Mutating a minibinder against an ArsR-type helix-turn-helix protein

The target, an HTH arsR-type domain-containing protein: MDYGCGVTTTAGYEAYEGAGELLRALSAPIRVAIVTELAGGERCVHELVDKLGAPQPLVSQHLRVLRGAGVVRGARRGREIAYTLVDEHIAHIVADAVSHAREAHVRERGSTAAAHDGGERAIEEKH

The starting binder, 64 residues long: SKQAMIRMIEFHINNVLKPRLRALKRELAATRDGERRDEIELDIMDTEMDIRWYEKLLRRVKAA

Modelled complex:
């Protein structure tokens, strides 16, 4: 795509590139889960390992991706690293993506269940 | 096998993680910018945490 106009179009396109990089960093389910946990506050690596039930090197690998993408910030805490989200926008983006996925799944099941059974529809309607 | 697992873990420690740690330490020594130095130090800590985890795993596998 060619934005050959002045500086204004160049600056706008840089924001799109930055947003694209952010979304790529968030595209793995384990990284979505990490960000979800960090939305609740600062966590040490071992807390994330415990919550996610994943081997520490795997969690560390994904934290490196998130840190390199500017999604999380790390700080030394003795012999371990504690992580926070860089801002609330990231938490909101991930929360909305998760809510969207859940709503799409509920709608798909409700559509299928309408051919079968009213019980799931009742739960869906009350929600 | 047990021996194959031991060899794979030792290979990863000695040929991936320790060389990465040495390279990071060299980069830190050559870096003056404080913000960049802080990032390299986190990478060093992260690599050291991985090494300790694999060393612990290796001990468990050898004892089993």
């Amino acid at each position: 795509m060619d934005y050959g106009c002045g500086v204004t179009t160049t600056a706008g396109y840089e924001a799109y590139e930055g947003a694209g990089e952010l979304l790529r960093a968030l595209s793995a389910p384990i990284r979505v889960a990490i960000v979800t946990e960090l939305a609740g506050g600062e966590r040490c690596v071992h807390e994330l390992v415990d919550k996610l039930g994943a081997p520490q090197p795997l969690v560390s690998q994904h934290l490196r991706v998130l840190r390199g993408a500017g999604v999380v910030r790390g700080a030394r805490r003795g012999r371990e690293i504690a992580y926070t989200l860089v801002d609330e926008h990231i938490a909101h983006i991930v929360a909305d993506a998760v809510s969207h996925a859940r709503e799409a799944h509920v709608r798909e099941r409700g559509s299928t269940a309408a051919a079968h059974d009213g019980g799931e529809r009742a739960i869906e309607e009350k929600h | 096998s047990k021996q194959a697992m031991i060899r794979m873990i030792e290979f990863h420690i000695n040929n991936v993680l320790k060389p990465r740690l040495r390279a990071l330490k060299r980069e830190l020594a050559a870096t003056r910018d404080g913000e960049r130095r802080d990032e390299i130090e986190l990478d060093i800590m992260d690599t050291e945490m991985d090494i300790r985890w694999y060393e612990k795993l290796l001990r468990r596998v050898k004892a089993a």

The site spanned the target's helices (Val45, Gln56, Pro57, Ser60, Leu63, Arg64, Arg67), strands (Gly74 to Arg76, Glu80, Ile81, Tyr83) and loops (Pro55, Gly78, Arg79), and the binder met it mainly with its second helix. Every structure and binding effect described here was computed, not measured. Each trial mutated the baseline, meaning the best binder so far.

Trial 1 was L42F+M49I. On the binder's second helix, Leu42 packed against target Arg67, Gly74, Ala75 and Ile81, and Met49 against target Val45, Gln56 and Ile81. The variant showed greatly reduced predicted binding. No reliable pose emerged. An aromatic ring may have crowded the first patch, or isoleucine lacked methionine's reach.

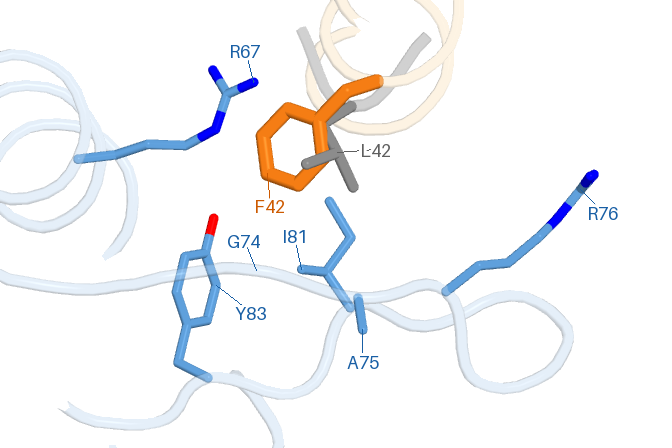
L42F near target Arg67, Gly74, Ala75 and Ile81, with the old side chain gray, the new one orange and target residues blue. The close-ups each come from a single predicted structure, whose polar contacts are dashed; a bond that most other predictions lack is treated as absent in the text.

Trial 2, M45G+W53I, replaced Met45, which lay against target Arg76, Arg79, Glu80 and Ile81, and Trp53, which covered target Pro55, Gln56 and Pro57. The predicted affinity trailed the baseline's by far. The complex could not be modelled with confidence. Both mutations removed packing surface, and glycine may also have weakened the helix.

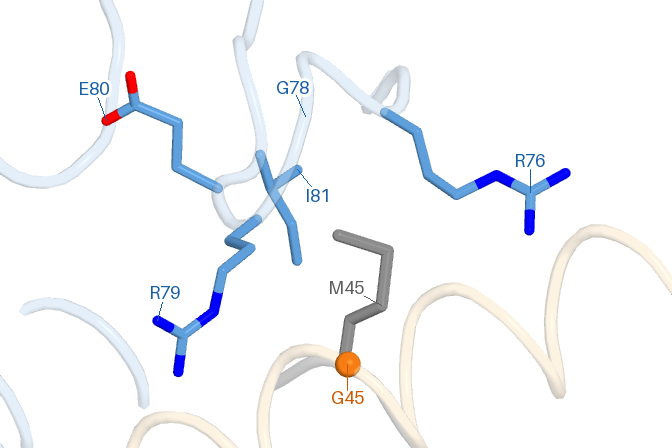
M45G, overlaid on the earlier pose, near target Arg76, Arg79, Glu80 and Ile81.

Trial 3, L42F+M45K, changed two binder residues that flanked target Ile81. Predicted affinity fell steeply, leaving no dependable pose. Lysine near target Arg76 may have been repelled, although phenylalanine was again a suspect.

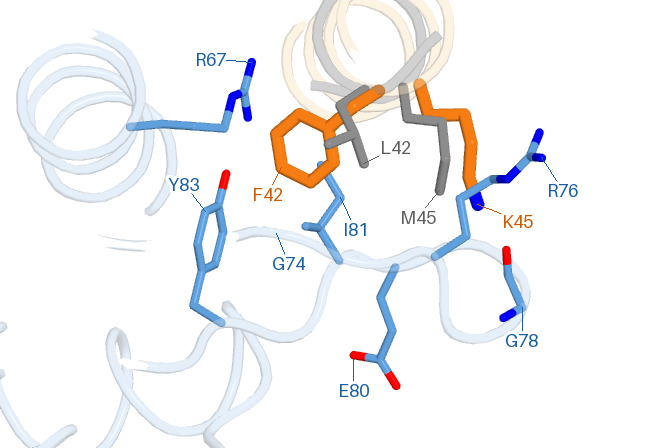
L42F+M45K, overlaid on the earlier pose, near target Arg67, Arg76 and Ile81.

Trial 4 was D46E. Binder Asp46 hydrogen-bonded to target Ser60 and formed a salt bridge with Arg64. The binder with D46E was predicted to outbind the baseline, and replaced it. Glu46 packed on target Arg64 and Ile81, paired with Arg67 and hydrogen-bonded to Tyr83. Binder Asp50 took over the bond to Ser60, while binder Arg52 left target Arg79. The extra methylene probably carried the charge to partners beyond aspartate's reach.

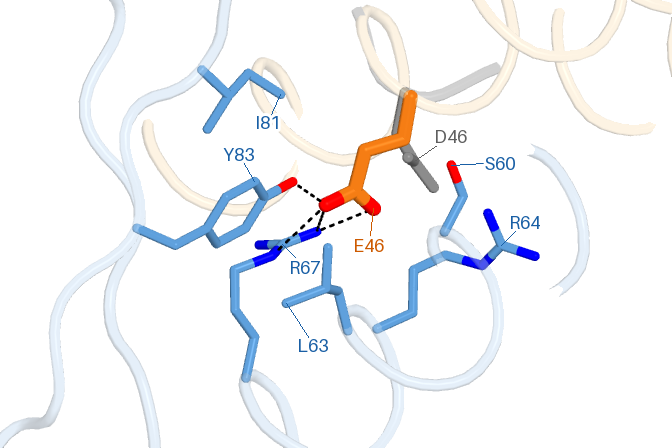
D46E near target Ser60, Arg64, Arg67, Ile81 and Tyr83.

Trial 5, L42Q, changed only the leucine resting on target Arg67, Gly74 and Ile81. The model indicated severely impaired binding and gave no trustworthy pose. Burying a polar amide there probably cost hydrogen bonds to water without replacing them.

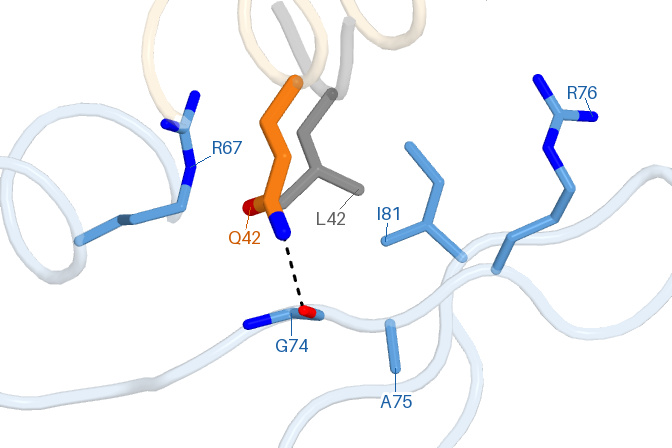
L42Q near target Arg67, Gly74 and Ile81.

Trial 6, R20E, reversed a charge on the binder's first helix, where Arg20 sat close to the like-charged target Arg64. Predicted binding remained comparable, and the baseline was kept. Both Glu20 and Glu46 now formed salt bridges with Arg64, but that arginine already had an acidic partner, so more may have added little.

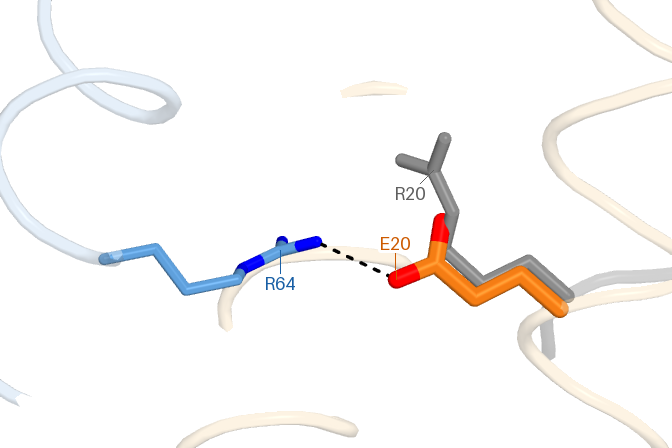
R20E near target Arg64.

Trial 7 was E41T+E46Y. Binder Glu41 only grazed target Arg76, whereas Glu46 engaged target Arg64, Arg67, Ile81 and Tyr83. The variant showed much weaker predicted binding, with no convincing pose. Replacing the well-connected acid with a bulky neutral ring was the likelier cause, though neither mutation was tried alone.

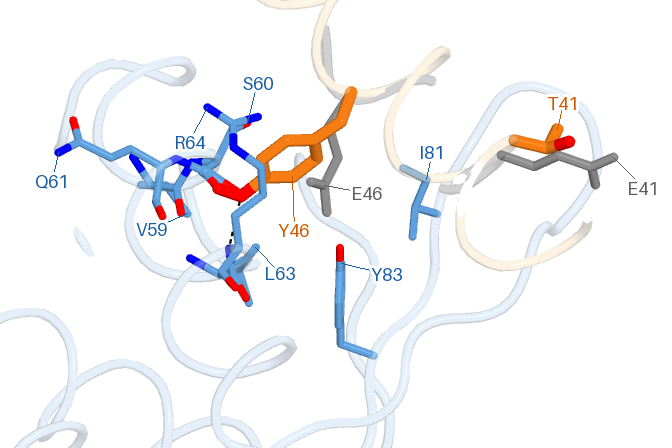
E41T+E46Y near target Ser60, Arg64, Ile81 and Tyr83.

Trial 8, E39Q+L42M, altered Glu39, which formed a salt bridge with target Arg67, and Leu42, which packed against the same arginine. The computed affinity lagged far behind the baseline's. Gln39 still hydrogen-bonded to Arg67, and Met42 kept leucine's contacts and added target Ala75. Lost charge or methionine's flexibility may have mattered, but the contacts hardly explained so large a drop.

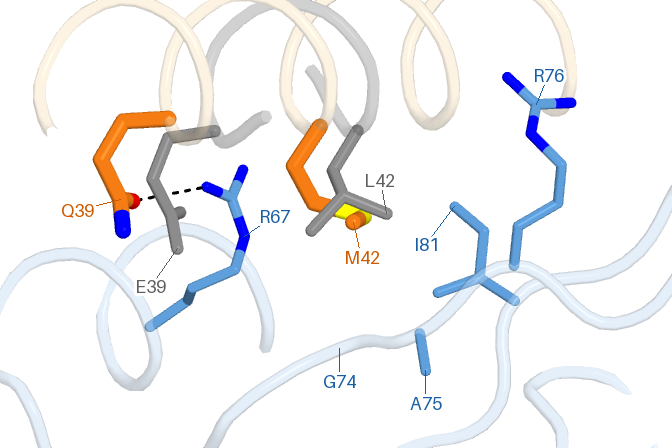
E39Q+L42M near target Arg67, Gly74, Ala75 and Ile81.

Trial 9, E39W+D50T, removed two acids: Glu39, paired with target Arg67, and Asp50, which contacted target Pro57, Ser60 and Arg64. Predicted affinity fell. Trp39 scarcely reached Arg67, and Thr50 kept only Pro57. Binder Asp43 picked up a salt bridge with Arg64, so the uncompensated loss at Arg67 may have been the costlier one.

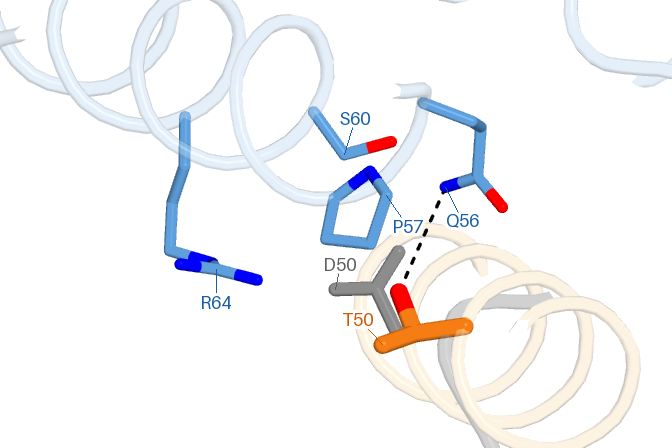
D50T near target Pro57, Ser60 and Arg64.

Trial 10, R20E+L42I, revisited Arg20, near target Arg64, and Leu42, on target Arg67, Gly74 and Ile81. This binder was predicted to outbind the baseline and succeeded it. Glu20 made little contact with Arg64, while Ile42 added target Ala75 and binder Glu39 gained a backbone hydrogen bond with Arg67. Since R20E alone had been neutral, a snugger fit of the compact, branched isoleucine was plausible, although the mutations may have acted together.

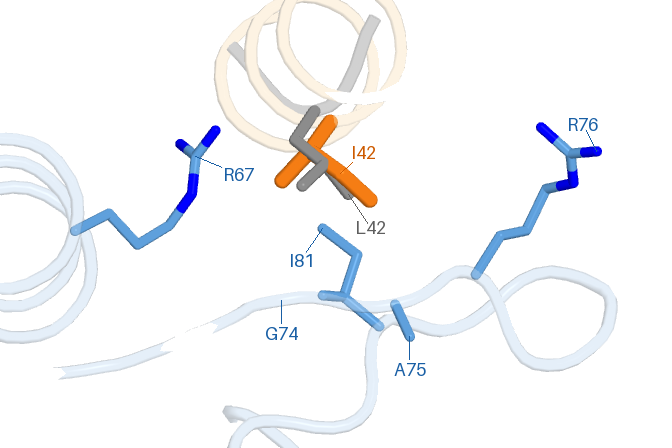
L42I near target Arg67, Gly74, Ala75 and Ile81.

Trial 11 was R32K+D50T. Arg32, in a binder loop, had no lasting target contact, and Asp50 still met target Pro57, Ser60 and Arg64. The model indicated essentially unaltered binding, so neither mutation was kept. Lys32 stayed clear of the target. Thr50 touched Pro57 and hydrogen-bonded to target Gln56, and binder Asp43 paired with Arg64, perhaps offsetting losses that included Glu39's salt bridge with target Arg67.

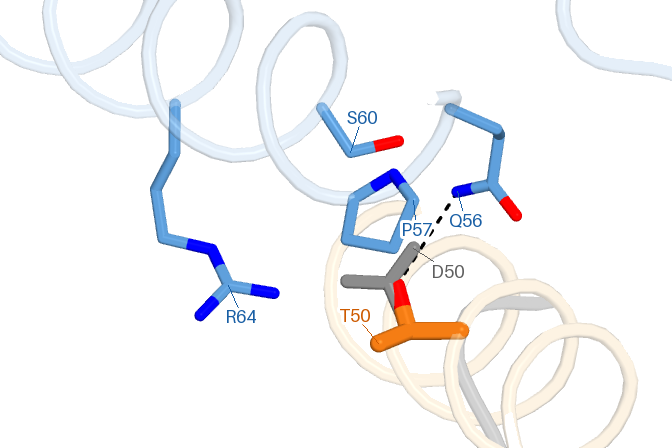
D50T near target Gln56, Pro57, Ser60 and Arg64.

Trial 12, M8R+D50T, combined the same Asp50 mutation with one at Met8, a first-helix residue away from the interface. Predicted binding stayed about the same, as did the baseline. Arg8 found no partner, Thr50 again met target Gln56 and Pro57, and binder Asp43 again paired with target Arg64. The charge at position 50 thus seemed dispensable.

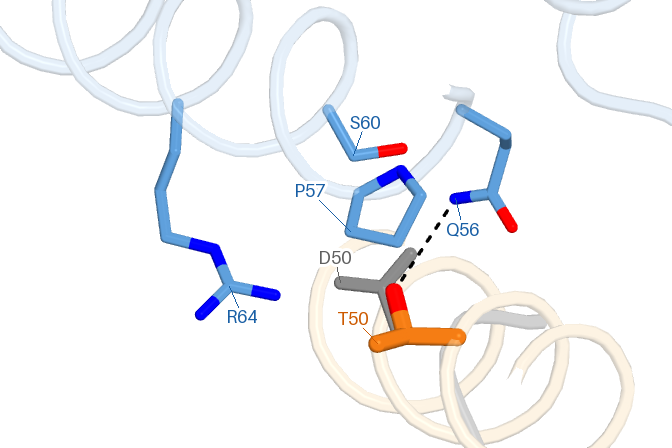
D50T beside target Gln56, Pro57, Ser60 and Arg64.

Trial 13 was E41D+I42R. In this baseline, Glu41 formed a salt bridge with target Arg76, and Ile42 lay against target Arg67, Gly74, Ala75 and Ile81. The variant showed sharply reduced predicted binding and no credible pose. A long, positive side chain probably fitted badly in a nonpolar patch bordered by arginines, though the shortened acid may have contributed.

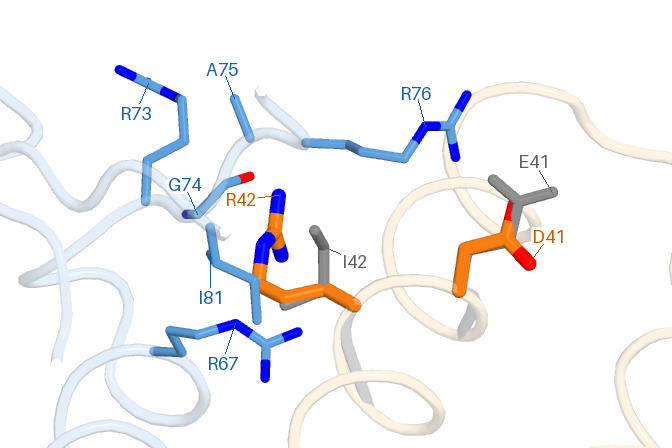
E41D+I42R, overlaid on the earlier pose, near target Arg67, Arg76 and Ile81.

Trial 14, H12K+D50T, changed His12, a first-helix residue with no persistent target contact, and once more Asp50, beside target Pro57, Ser60 and Arg64. The predicted affinity exceeded the baseline's, and both mutations were carried forward. Lys12 remained off the interface, Thr50 packed on Pro57, and binder Asp43 paired with Arg64. Similar contacts had brought no gain in the other D50T trials, so they did not explain this one.

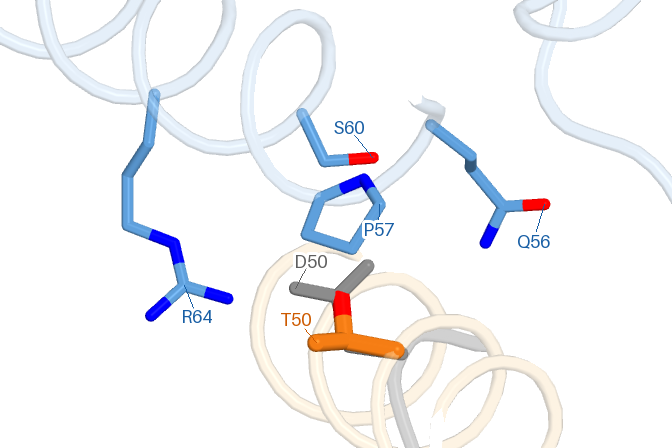
D50T with target Gln56, Pro57, Ser60 and Arg64.

Trial 15 was E41K+D43L. Glu41 by now had no steady partner, while Asp43 formed salt bridges with target Arg64 and Arg67. Predicted affinity declined. Lys41 lay against the like-charged target Arg76, and Leu43 merely packed on Arg64. Repulsion and the lost salt bridges could each have contributed.

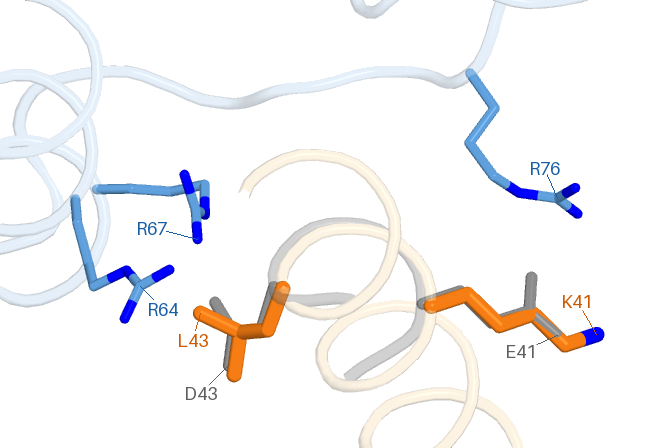
E41K+D43L near target Arg64, Arg67 and Arg76.

Trial 16, W53D, replaced the tryptophan spread over target Pro55, Gln56 and Pro57. This binder was predicted to underperform the baseline by a wide margin. Asp53 touched only Gln56. Proline rings pack well against aromatic faces, and a small charged group presumably could not substitute.

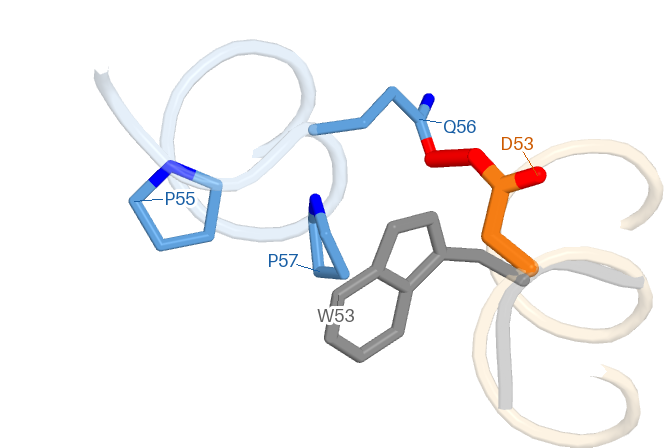
W53D near target Pro55, Gln56 and Pro57.

Trial 17, E41L+Y54S, changed the unpartnered Glu41 and Tyr54, which rested on target Pro57. The model indicated impaired binding. Leu41 and Ile42 gained packing on target Arg76, but Ser54 lost touch with the target. Uncovering Pro57 may have outweighed that gain, or the acid at 41 may have helped from a distance.

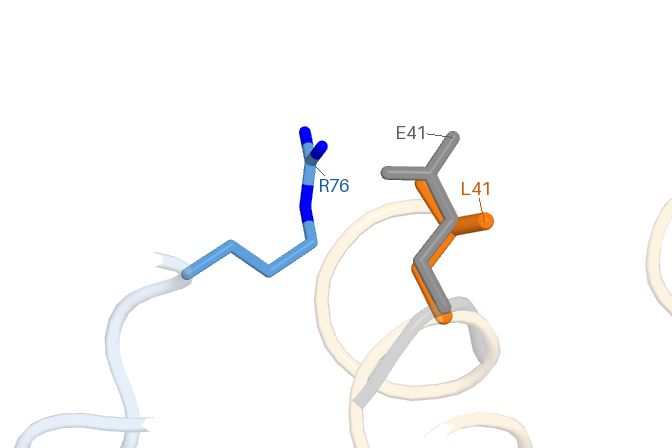
E41L near target Arg76.

The best design came from trial 14 and carried H12K+R20E+L42I+D46E+D50T. It had a confidently modelled interface and was predicted to bind far better than the start.

Its sequence: SKQAMIRMIEFKINNVLKPELRALKRELAATRDGERRDEIEIDIMETEMTIRWYEKLLRRVKAA

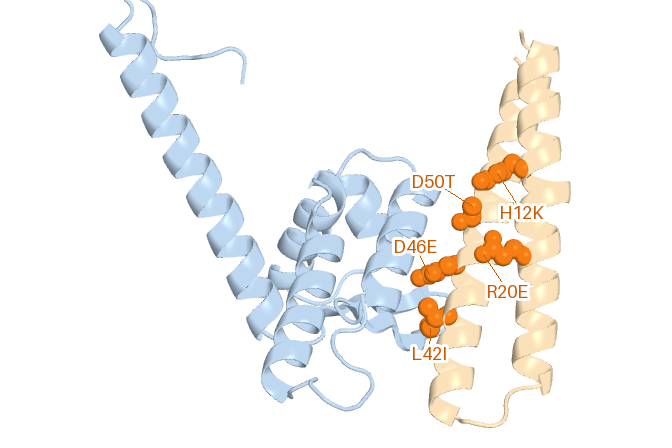
The final complex, with the target pale blue, the binder pale orange and side chains that differ from the start as orange spheres.

For this target, the predictions favored a helix combining nonpolar packing with acids facing target Arg64 and Arg67. Binder position 46 did best with glutamate, which also reached target Tyr83, supported by Glu39 and Asp43, while position 50 could do without its charge. Position 42 suited a branched aliphatic residue, with isoleucine in the best design, and position 53 a broad aromatic over target Pro55 and Pro57. Met45, Met49 and Tyr54 supplied further packing and seemed worth keeping, although they were only changed alongside other residues. The predictions argued against polar or bulky side chains at 42, shrinking the packing residues, removing the acids around target Arg67, and placing positive charge near target Arg76.